Q: What surface of the target does this antibody Fv cover?

A: The surface in question is a mostly helical patch in the C-terminal half of DgyrCDS371, a protein from Protostomia. All structures and binding effects here are inferred by computation, not observed.

Q: The target sequence is: MSKIRRYLEDLRHDKGKTCDLSNKKVQKLNSDSLLLPLRILYLGDNNFETIPSDIGKLINLEILVLRDNDLLSLPPEIGDLQRLNELHIQCNRLTVVPPEIGGLDLVGPKQVFRCKLNPWIKPIMEQISKDFTHIFDFLRGATYNRLYRNHMSAPQEIIPKKDKSKKTSLAKN

The starting binder is: VH: QVKLQQSGAEFVKAGASVKLSCKTSGYNFLSYLMHWVKQSPGQGLEWIGEILVYFEKTNYNQKFKGKATLTVDKSSSTAYMHLNSLTSEDSAVYYCTSEHNFKVSWGQGTTVTVSS VL: DIELTQSPLSLPVSLGDQASISCTSSQSVVEYMGITLLHWYLQKPGQSPKLLIYTVSDRFSGVPDRFSGSGSGTDFTLKISRVEAADLGIYFCSQLGANSVTFGGGTKLEIK

Modelled complex:
Amino acid sequence: MSKIRRYLEDLRHDKGKTCDLSNKKVQKLNSDSLLLPLRILYLGDNNFETIPSDIGKLINLEILVLRDNDLLSLPPEIGDLQRLNELHIQCNRLTVVPPEIGGLDLVGPKQVFRCKLNPWIKPIMEQISKDFTHIFDFLRGATYNRLYRNHMSAPQEIIPKKDKSKKTSLAKN
Amino acid sequence: QVKLQQSGAEFVKAGASVKLSCKTSGYNFLSYLMHWVKQSPGQGLEWIGEILVYFEKTNYNQKFKGKATLTVDKSSSTAYMHLNSLTSEDSAVYYCTSEHNFKVSWGQGTTVTVSS
Amino acid sequence: DIELTQSPLSLPVSLGDQASISCTSSQSVVEYMGITLLHWYLQKPGQSPKLLIYTVSDRFSGVPDRFSGSGSGTDFTLKISRVEAADLGIYFCSQLGANSVTFGGGTKLEIK
Repeated sequence: MSKIRRYLEDLRHDKGKTCDLSNKKVQKLNSDSLLLPLRILYLGDNNFETIPSDIGKLINLEILVLRDNDLLSLPPEIGDLQRLNELHIQCNRLTVVPPEIGGLDLVGPKQVFRCKLNPWIKPIMEQISKDFTHIFDFLRGATYNRLYRNHMSAPQEIIPKKDKSKKTSLAKN
Repeated sequence: QVKLQQSGAEFVKAGASVKLSCKTSGYNFLSYLMHWVKQSPGQGLEWIGEILVYFEKTNYNQKFKGKATLTVDKSSSTAYMHLNSLTSEDSAVYYCTSEHNFKVSWGQGTTVTVSS
Repeated sequence: DIELTQSPLSLPVSLGDQASISCTSSQSVVEYMGITLLHWYLQKPGQSPKLLIYTVSDRFSGVPDRFSGSGSGTDFTLKISRVEAADLGIYFCSQLGANSVTFGGGTKLEIK
């Protein structure tokens, strides 16, 4: 905790563009951590269940790595990250994503979108098995908006956490 | 409930163009899928096309490609349909519809009458 | 495109009768997460169409419970348990597909 706070203070003082908090057993970020002029944010292999909506204020982000957490949801404000070239959300507890992800430019030879190993609802799983272009088109449609809102308005099946004490080499980036 | 107010009747000559408007009420316009539908006298309903408001993405019935152009103005919560190169076969009542939360609301219709 | 065929084209009734209207699709209507985008509309004389039933069986707000919808796959039905004068008009089924929207040809509900 104090080491992480000092790291962030040094980063803020130095106006650093890259924040690496990979594998720090972190569960929360405060809003002050999200006021940095970042291009790259590594949060992989932690214990996050949510990400604060202030993530959308990091408008210069090009790479966001959220893999191997306990994420149950993503904030819609992630769609404000219009410079994003890489988004890694694999190996979480996500059943849906906000439709706003459909507005991100994550399809192309220089872009990366990794979302596998989540308990996705069947319509999303079907899109993942076809083509990532189709998943973004699906996410933008009125039908998905209805499905997403219904999902978020009702209690959903509780997705068990992974046992991280027996870590595998899967999806380490 | 969403209310859709369509523009008034149009009386135009063959070969002209017309732009119909559909002003929506309610705060969810950017979440809508907007459709346009044609009803000729004594005929059924024909879907012309749709526009997904958030992304301004259109999809047209093949029959109406090149005839109809759908646009939106997000700031005024208004959908538009432009019909070009009008003929007497374009004389009909034209409806806009909004789709939100699996529900569909219809405007009151705009009558277009094309004279030679 | 999916074609929708309605039967009958004209349905003469007496007030208080039960009415049943069929809508048959040329292909199975797609379902997502238990949702089938098959709707029913009523167009009363001189009016625009109004939503009655959406997603096969859900009544729109203000629609009396004497209206019910059912069906799956290719066969869908609208039932009116006790016809009232306000129910007269033309009924349309419609489906919302990935690339197109189609309508049935209509069923005119009218007095014998």

How are residues identified?

A: Numbering is sequential along each chain. Binder residues carry VH or VL; all others are the target's. The starting design has no reliable pose, so its contacts are unknown.

Q: What is the predicted impact of threonine in place of VH Ser31, proline in place of VH Glu99 and leucine in place of VH Phe102?

A: Predicted binding strength decreases. No pose is dependable enough to explain why.

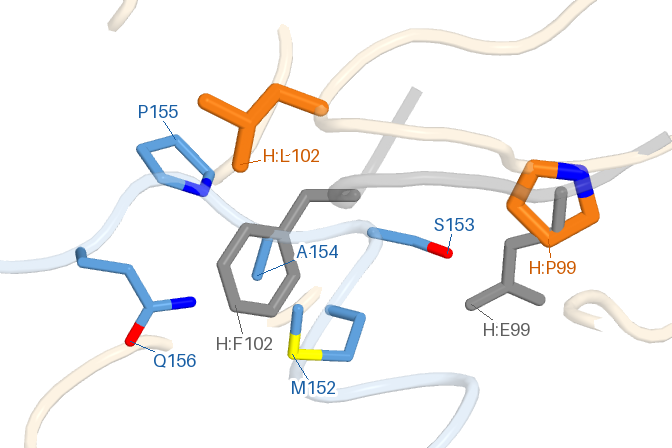
VH Pro99 and Leu102 with target Met152 to Gln156; old side chains are gray, new ones orange and target residues blue. Only one of the repeated predictions is pictured each time, with dashes for its possible hydrogen bonds; the discussion ignores those that don't recur across predictions.

Q: With only tyrosine in place of VH Glu99, is binding predicted to be more or less avid?

A: Less avid. The pose stays uncertain, but both variants lacking this CDR-H3 glutamate fare worse, so its charge may matter.

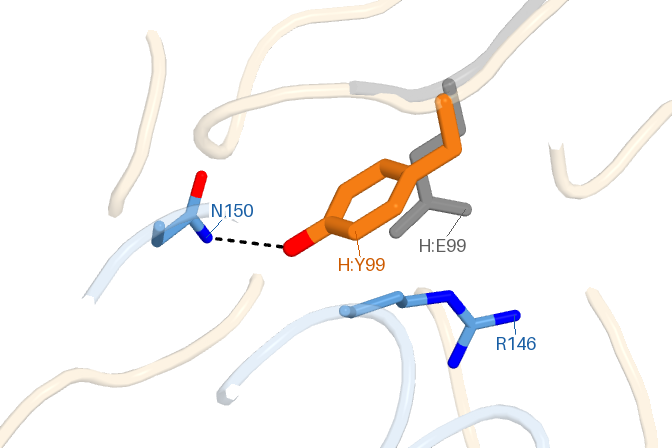
VH Tyr99 with target Arg146 and Asn150.

Q: Do arginine in place of VH Leu52, leucine in place of VH Phe55 and asparagine in place of VL Tyr32 compromise predicted binding?

A: Yes, they compromise it. Two aromatic rings go and a charge arrives, but no trustworthy pose shows which matters.

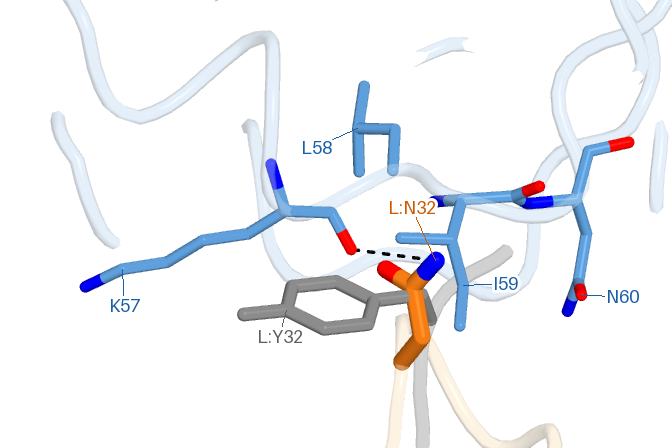
VL Asn32 with target Lys57 to Asn60.

Q: What is the effect of aspartate in place of VH Ser31, isoleucine in place of VH Leu33 and tyrosine in place of VH His100?

A: Computed binding strength is essentially unaffected. The pose remains unresolved, and the starting design stays the current lead.

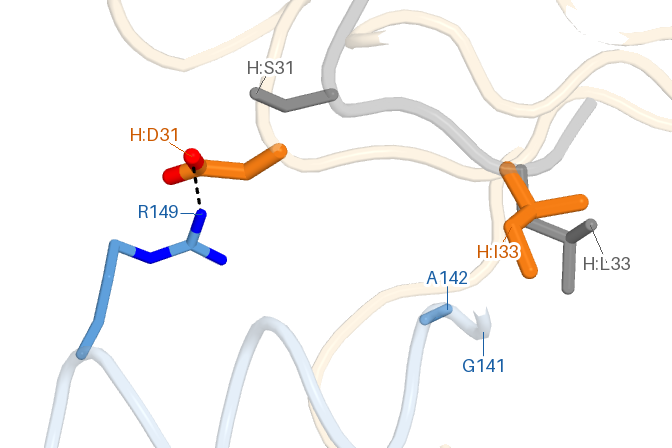
VH Asp31 and Ile33 with target Gly141, Ala142 and Arg149.

Q: Does asparagine in place of VH Phe102 make binding more or less avid?

A: It is predicted to be about equally avid. With neither design settling into place, that says little about the ring's value.

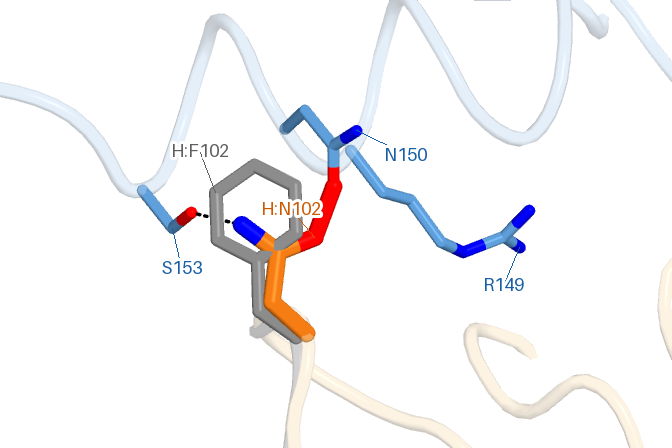
VH Asn102 with target Arg149, Asn150 and Ser153.

Q: Do isoleucine in place of VH Leu33, leucine in place of VL Ile35 and isoleucine in place of VL Leu96 compromise binding?

A: No, they bring a large predicted improvement, and this becomes the current lead. A defined pose emerges: VH Ile33 rests against Ala142 and Arg146, VL Leu35 grazes Asn150, and VL Ile96 grazes Arg146. Only side-chain branching changes, so better shape fit is plausible, though no single replacement can take the credit.

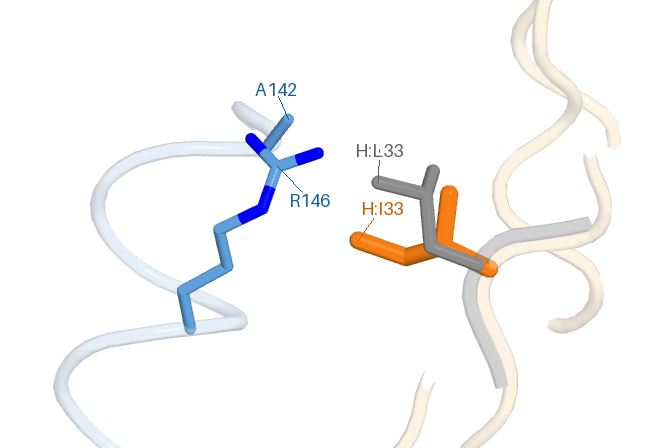
VH Ile33 with target Ala142 and Arg146.

Q: VH Asn101 meets Arg149 and hydrogen-bonds to Ser153, VH Phe102 lies against Arg146 and Asn150, and VL Tyr32 against Thr143. What is the impact of serine, isoleucine and glycine in their respective places?

A: Predicted binding strength falls sharply, and the pose becomes unreliable. Smaller side chains may leave this helix poorly covered.

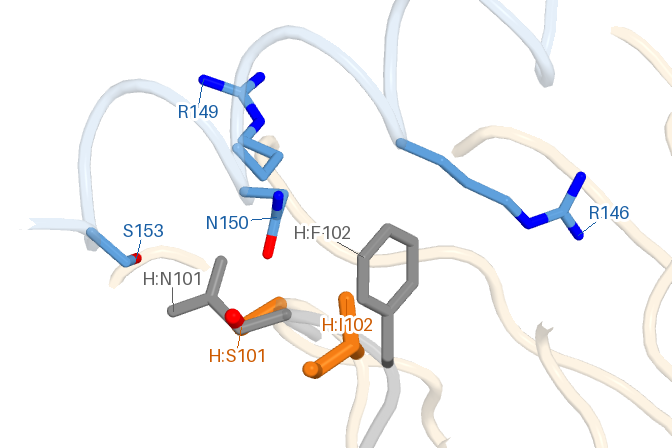
VH Ser101 and Ile102 with target Arg146, Arg149, Asn150 and Ser153.

Q: VH Tyr54 leans on Glu100, VH Lys57 brushes Arg140 and Gly141, and VL Ile96 brushes Arg146. With asparagine, leucine and methionine in their respective places, is binding more or less avid?

A: Far less avid, by prediction, with no clear pose. Losing the ring or the charge could contribute, but neither is isolated.

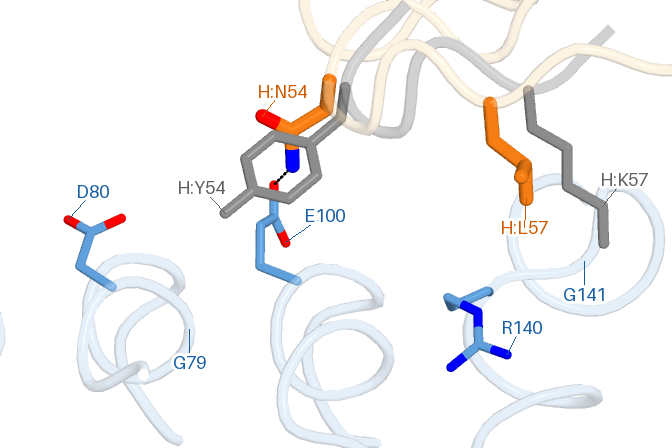
VH Asn54 and Leu57 with target Glu100, Arg140 and Gly141.

Q: VH Leu52 covers Gly141 and Ala142, VH Glu99 forms a salt bridge with Arg146, and VL Tyr32 contacts Thr143. Do tyrosine, aspartate and valine in their respective places compromise predicted binding?

A: Yes, severely, leaving the pose uncertain. Tyrosine might crowd the helix, and aspartate keeps the charge but may lack the reach.

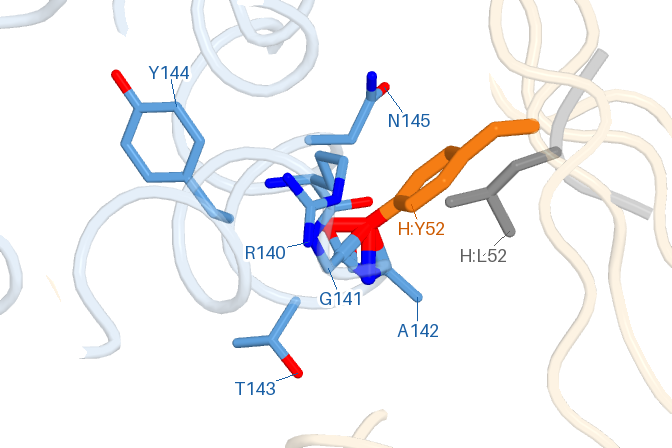
VH Tyr52 with target Arg140 to Asn145.

Q: VH His35 and VL Ile96 lightly touch Arg146, while VH Tyr54 meets Glu100. What is the effect of glutamate in place of VH His35, leucine in place of VH Tyr54 and tryptophan in place of VL Ile96?

A: Modelled binding strength drops steeply, and no dependable pose remains. Adding an acid near Arg146 is not enough here; tryptophan's bulk or the missing tyrosine may be responsible.

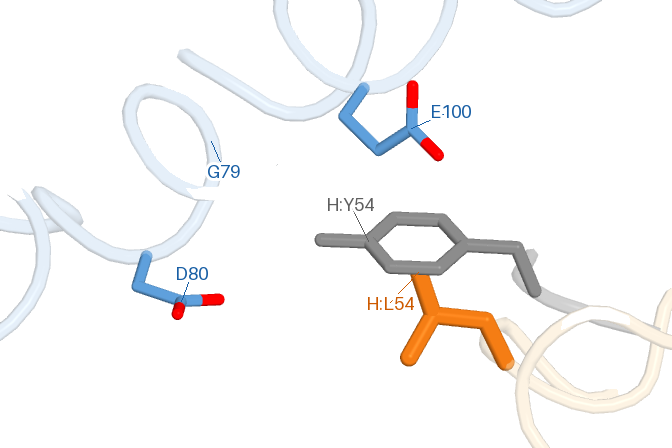
VH Leu54 with target Gly79, Asp80 and Glu100.

Q: VL Glu31 has no consistent target contact. With phenylalanine in its place, is binding more or less avid than in the current lead?

A: It is predicted to be much less avid, with an unresolved pose. The contacts do not explain this.

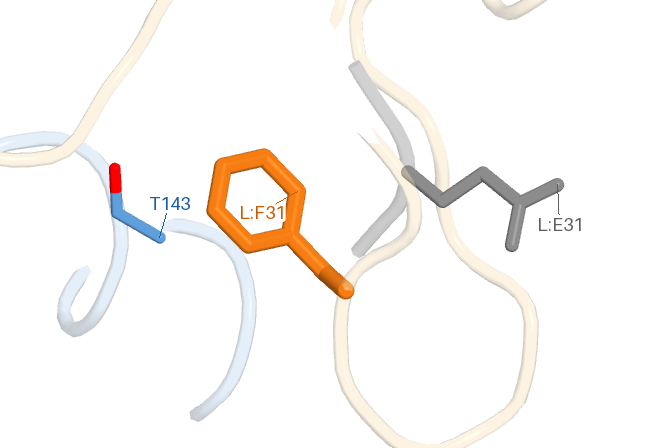
VL Phe31 with target Thr143.

Q: VH Glu50 forms a salt bridge with Arg146, VH Asn101 contacts Arg149 and Ser153, and VL Gly97 skims Arg146. Do glycine, aspartate and tyrosine in their respective places compromise binding?

A: Yes, heavily in the prediction, and the pose is no longer reliable. Removing the salt bridge is one possible cause, and crowding by tyrosine another.

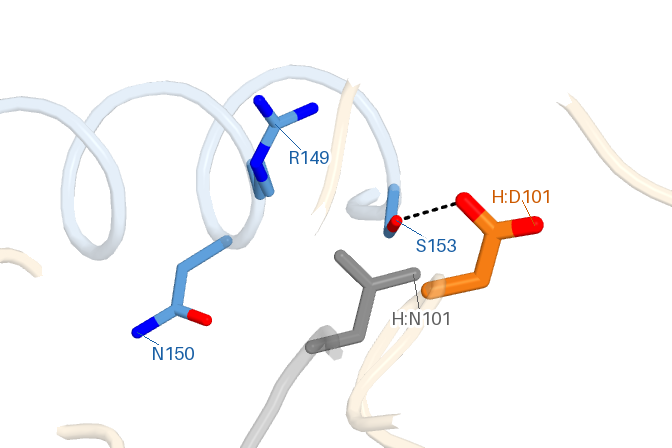
VH Asp101 with target Arg149, Asn150 and Ser153.

Q: VH Phe55 sits against Pro99, Gly102 and Arg140. What is the impact of tyrosine in its place?

A: Predicted binding strength increases greatly, making this the current lead. The ring keeps those contacts and adds Gly103, while the residue now hydrogen-bonds to the backbone of Pro99, Glu100, Gly102 and Gly103. Glycines leave backbone accessible, which probably suits the added hydroxyl.

Elsewhere, VH Lys57 gains a hydrogen bond to the Asp137 backbone and packing with Gly141, and VH Phe102 gains Arg149. Packing is lost between VH Ser31 and Arg149, VH Leu52 and Ala142, and VH Glu99 and Arg146, though that salt bridge persists.

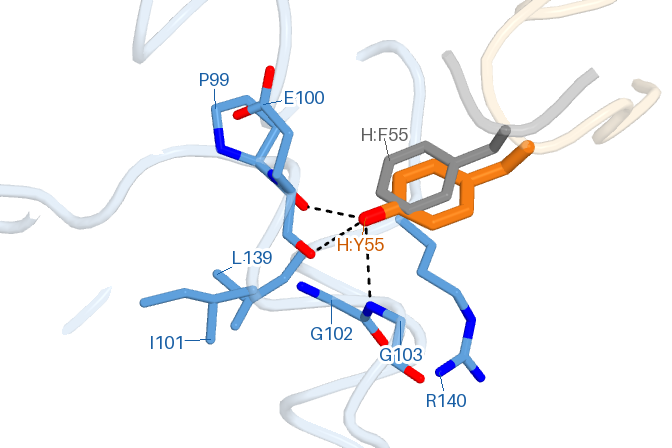
VH Tyr55 with target Pro99 to Gly103, Leu139 and Arg140.

Q: VL Met33 nestles against Ile121, Pro123 and Leu147, with a backbone hydrogen bond to Asn150. With glutamate in its place, is binding more or less avid?

A: Far less avid, as modelled, with no settled pose. Burying a charge against this hydrophobic patch is probably costly.

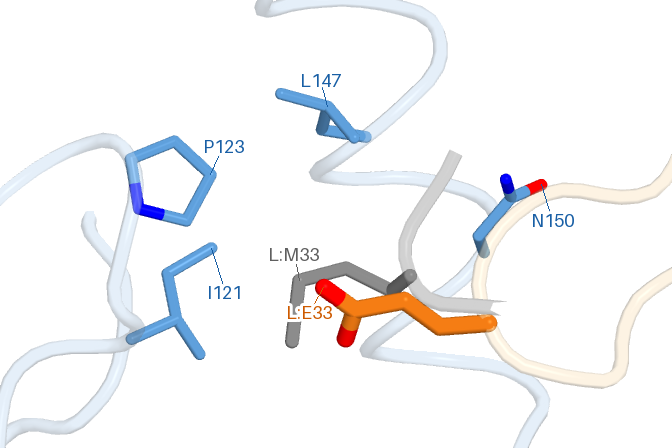
VL Glu33 with target Ile121, Pro123, Leu147 and Asn150.

Q: VH Ile33 contacts Ala142 and Arg146, VH Tyr54 meets Glu100, and VL Gly97 skims Arg146. Do glycine, asparagine and isoleucine in their respective places compromise predicted binding?

A: Yes, greatly. The binder adopts a different pose: VH Gly33 just reaches Thr143, VH Asn54 lies against Pro123, and VL Ile97 has no lasting contact. Lost packing may undermine the earlier arrangement.

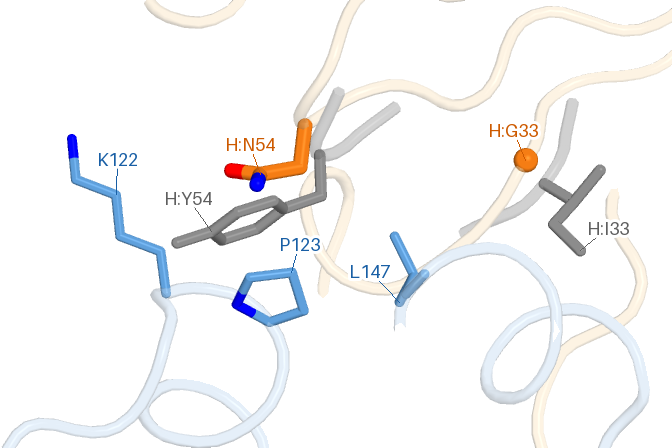
VH Gly33 and Asn54 with target Lys122, Pro123 and Leu147.

Q: VH Ser31 makes glancing contact with Arg149. What is the effect of lysine in its place?

A: Computed binding strength decreases sharply, and the pose becomes uncertain. Repulsion between the two positive charges is a plausible reason.

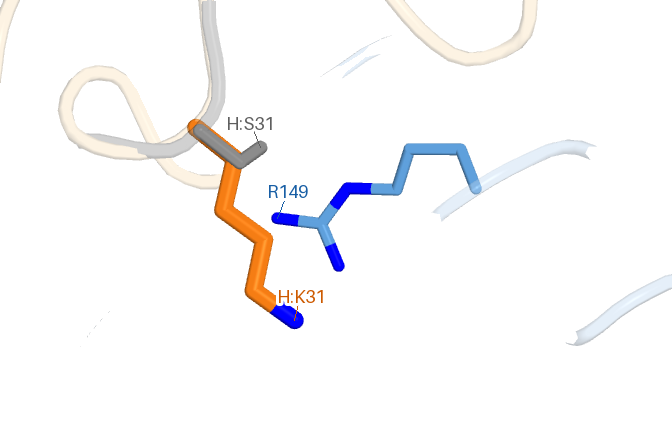
VH Lys31 with target Arg149.

Q: Which design is best overall?

A: The one carrying VH Ile33, VH Tyr55, VL Leu35 and VL Ile96. It is predicted to bind far better than the start, with a moderately confident interface.

Its sequence is: VH: QVKLQQSGAEFVKAGASVKLSCKTSGYNFLSYIMHWVKQSPGQGLEWIGEILVYYEKTNYNQKFKGKATLTVDKSSSTAYMHLNSLTSEDSAVYYCTSEHNFKVSWGQGTTVTVSS VL: DIELTQSPLSLPVSLGDQASISCTSSQSVVEYMGLTLLHWYLQKPGQSPKLLIYTVSDRFSGVPDRFSGSGSGTDFTLKISRVEAADLGIYFCSQIGANSVTFGGGTKLEIK

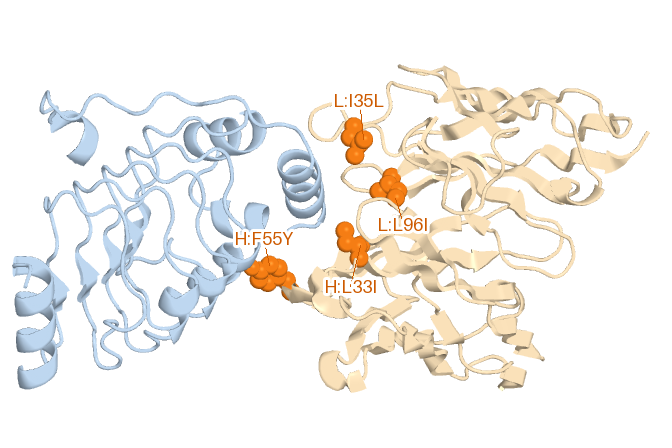
The final complex, with the target pale blue, the binder pale orange and side chains differing from the start as orange spheres.

Q: What does this target want from a binder?

A: The predictions favor surrounding Arg146 with acids at VH Glu50 and VH Glu99, and aliphatic side chains at VH Ile33 and VL Ile96. They favor tyrosine at VH 55 for the backbone around Gly102, and hydrophobic VL Met33 for Ile121, Pro123 and Leu147.

Supporting contacts come from the rings of VH Tyr54, VH Phe102 and VL Tyr32, the aliphatic VH Leu52 and VL Leu35, and hydrogen bonds from VH Lys57 and the VL Ala98 backbone, though their separate worth is not established.

The predictions disfavor glutamate at VL 33, lysine at VH 31, phenylalanine at VL 31 and tyrosine at VH 99. Combined replacements also caution against removing VH Tyr54 or VL Tyr32, or adding bulk beside Arg146.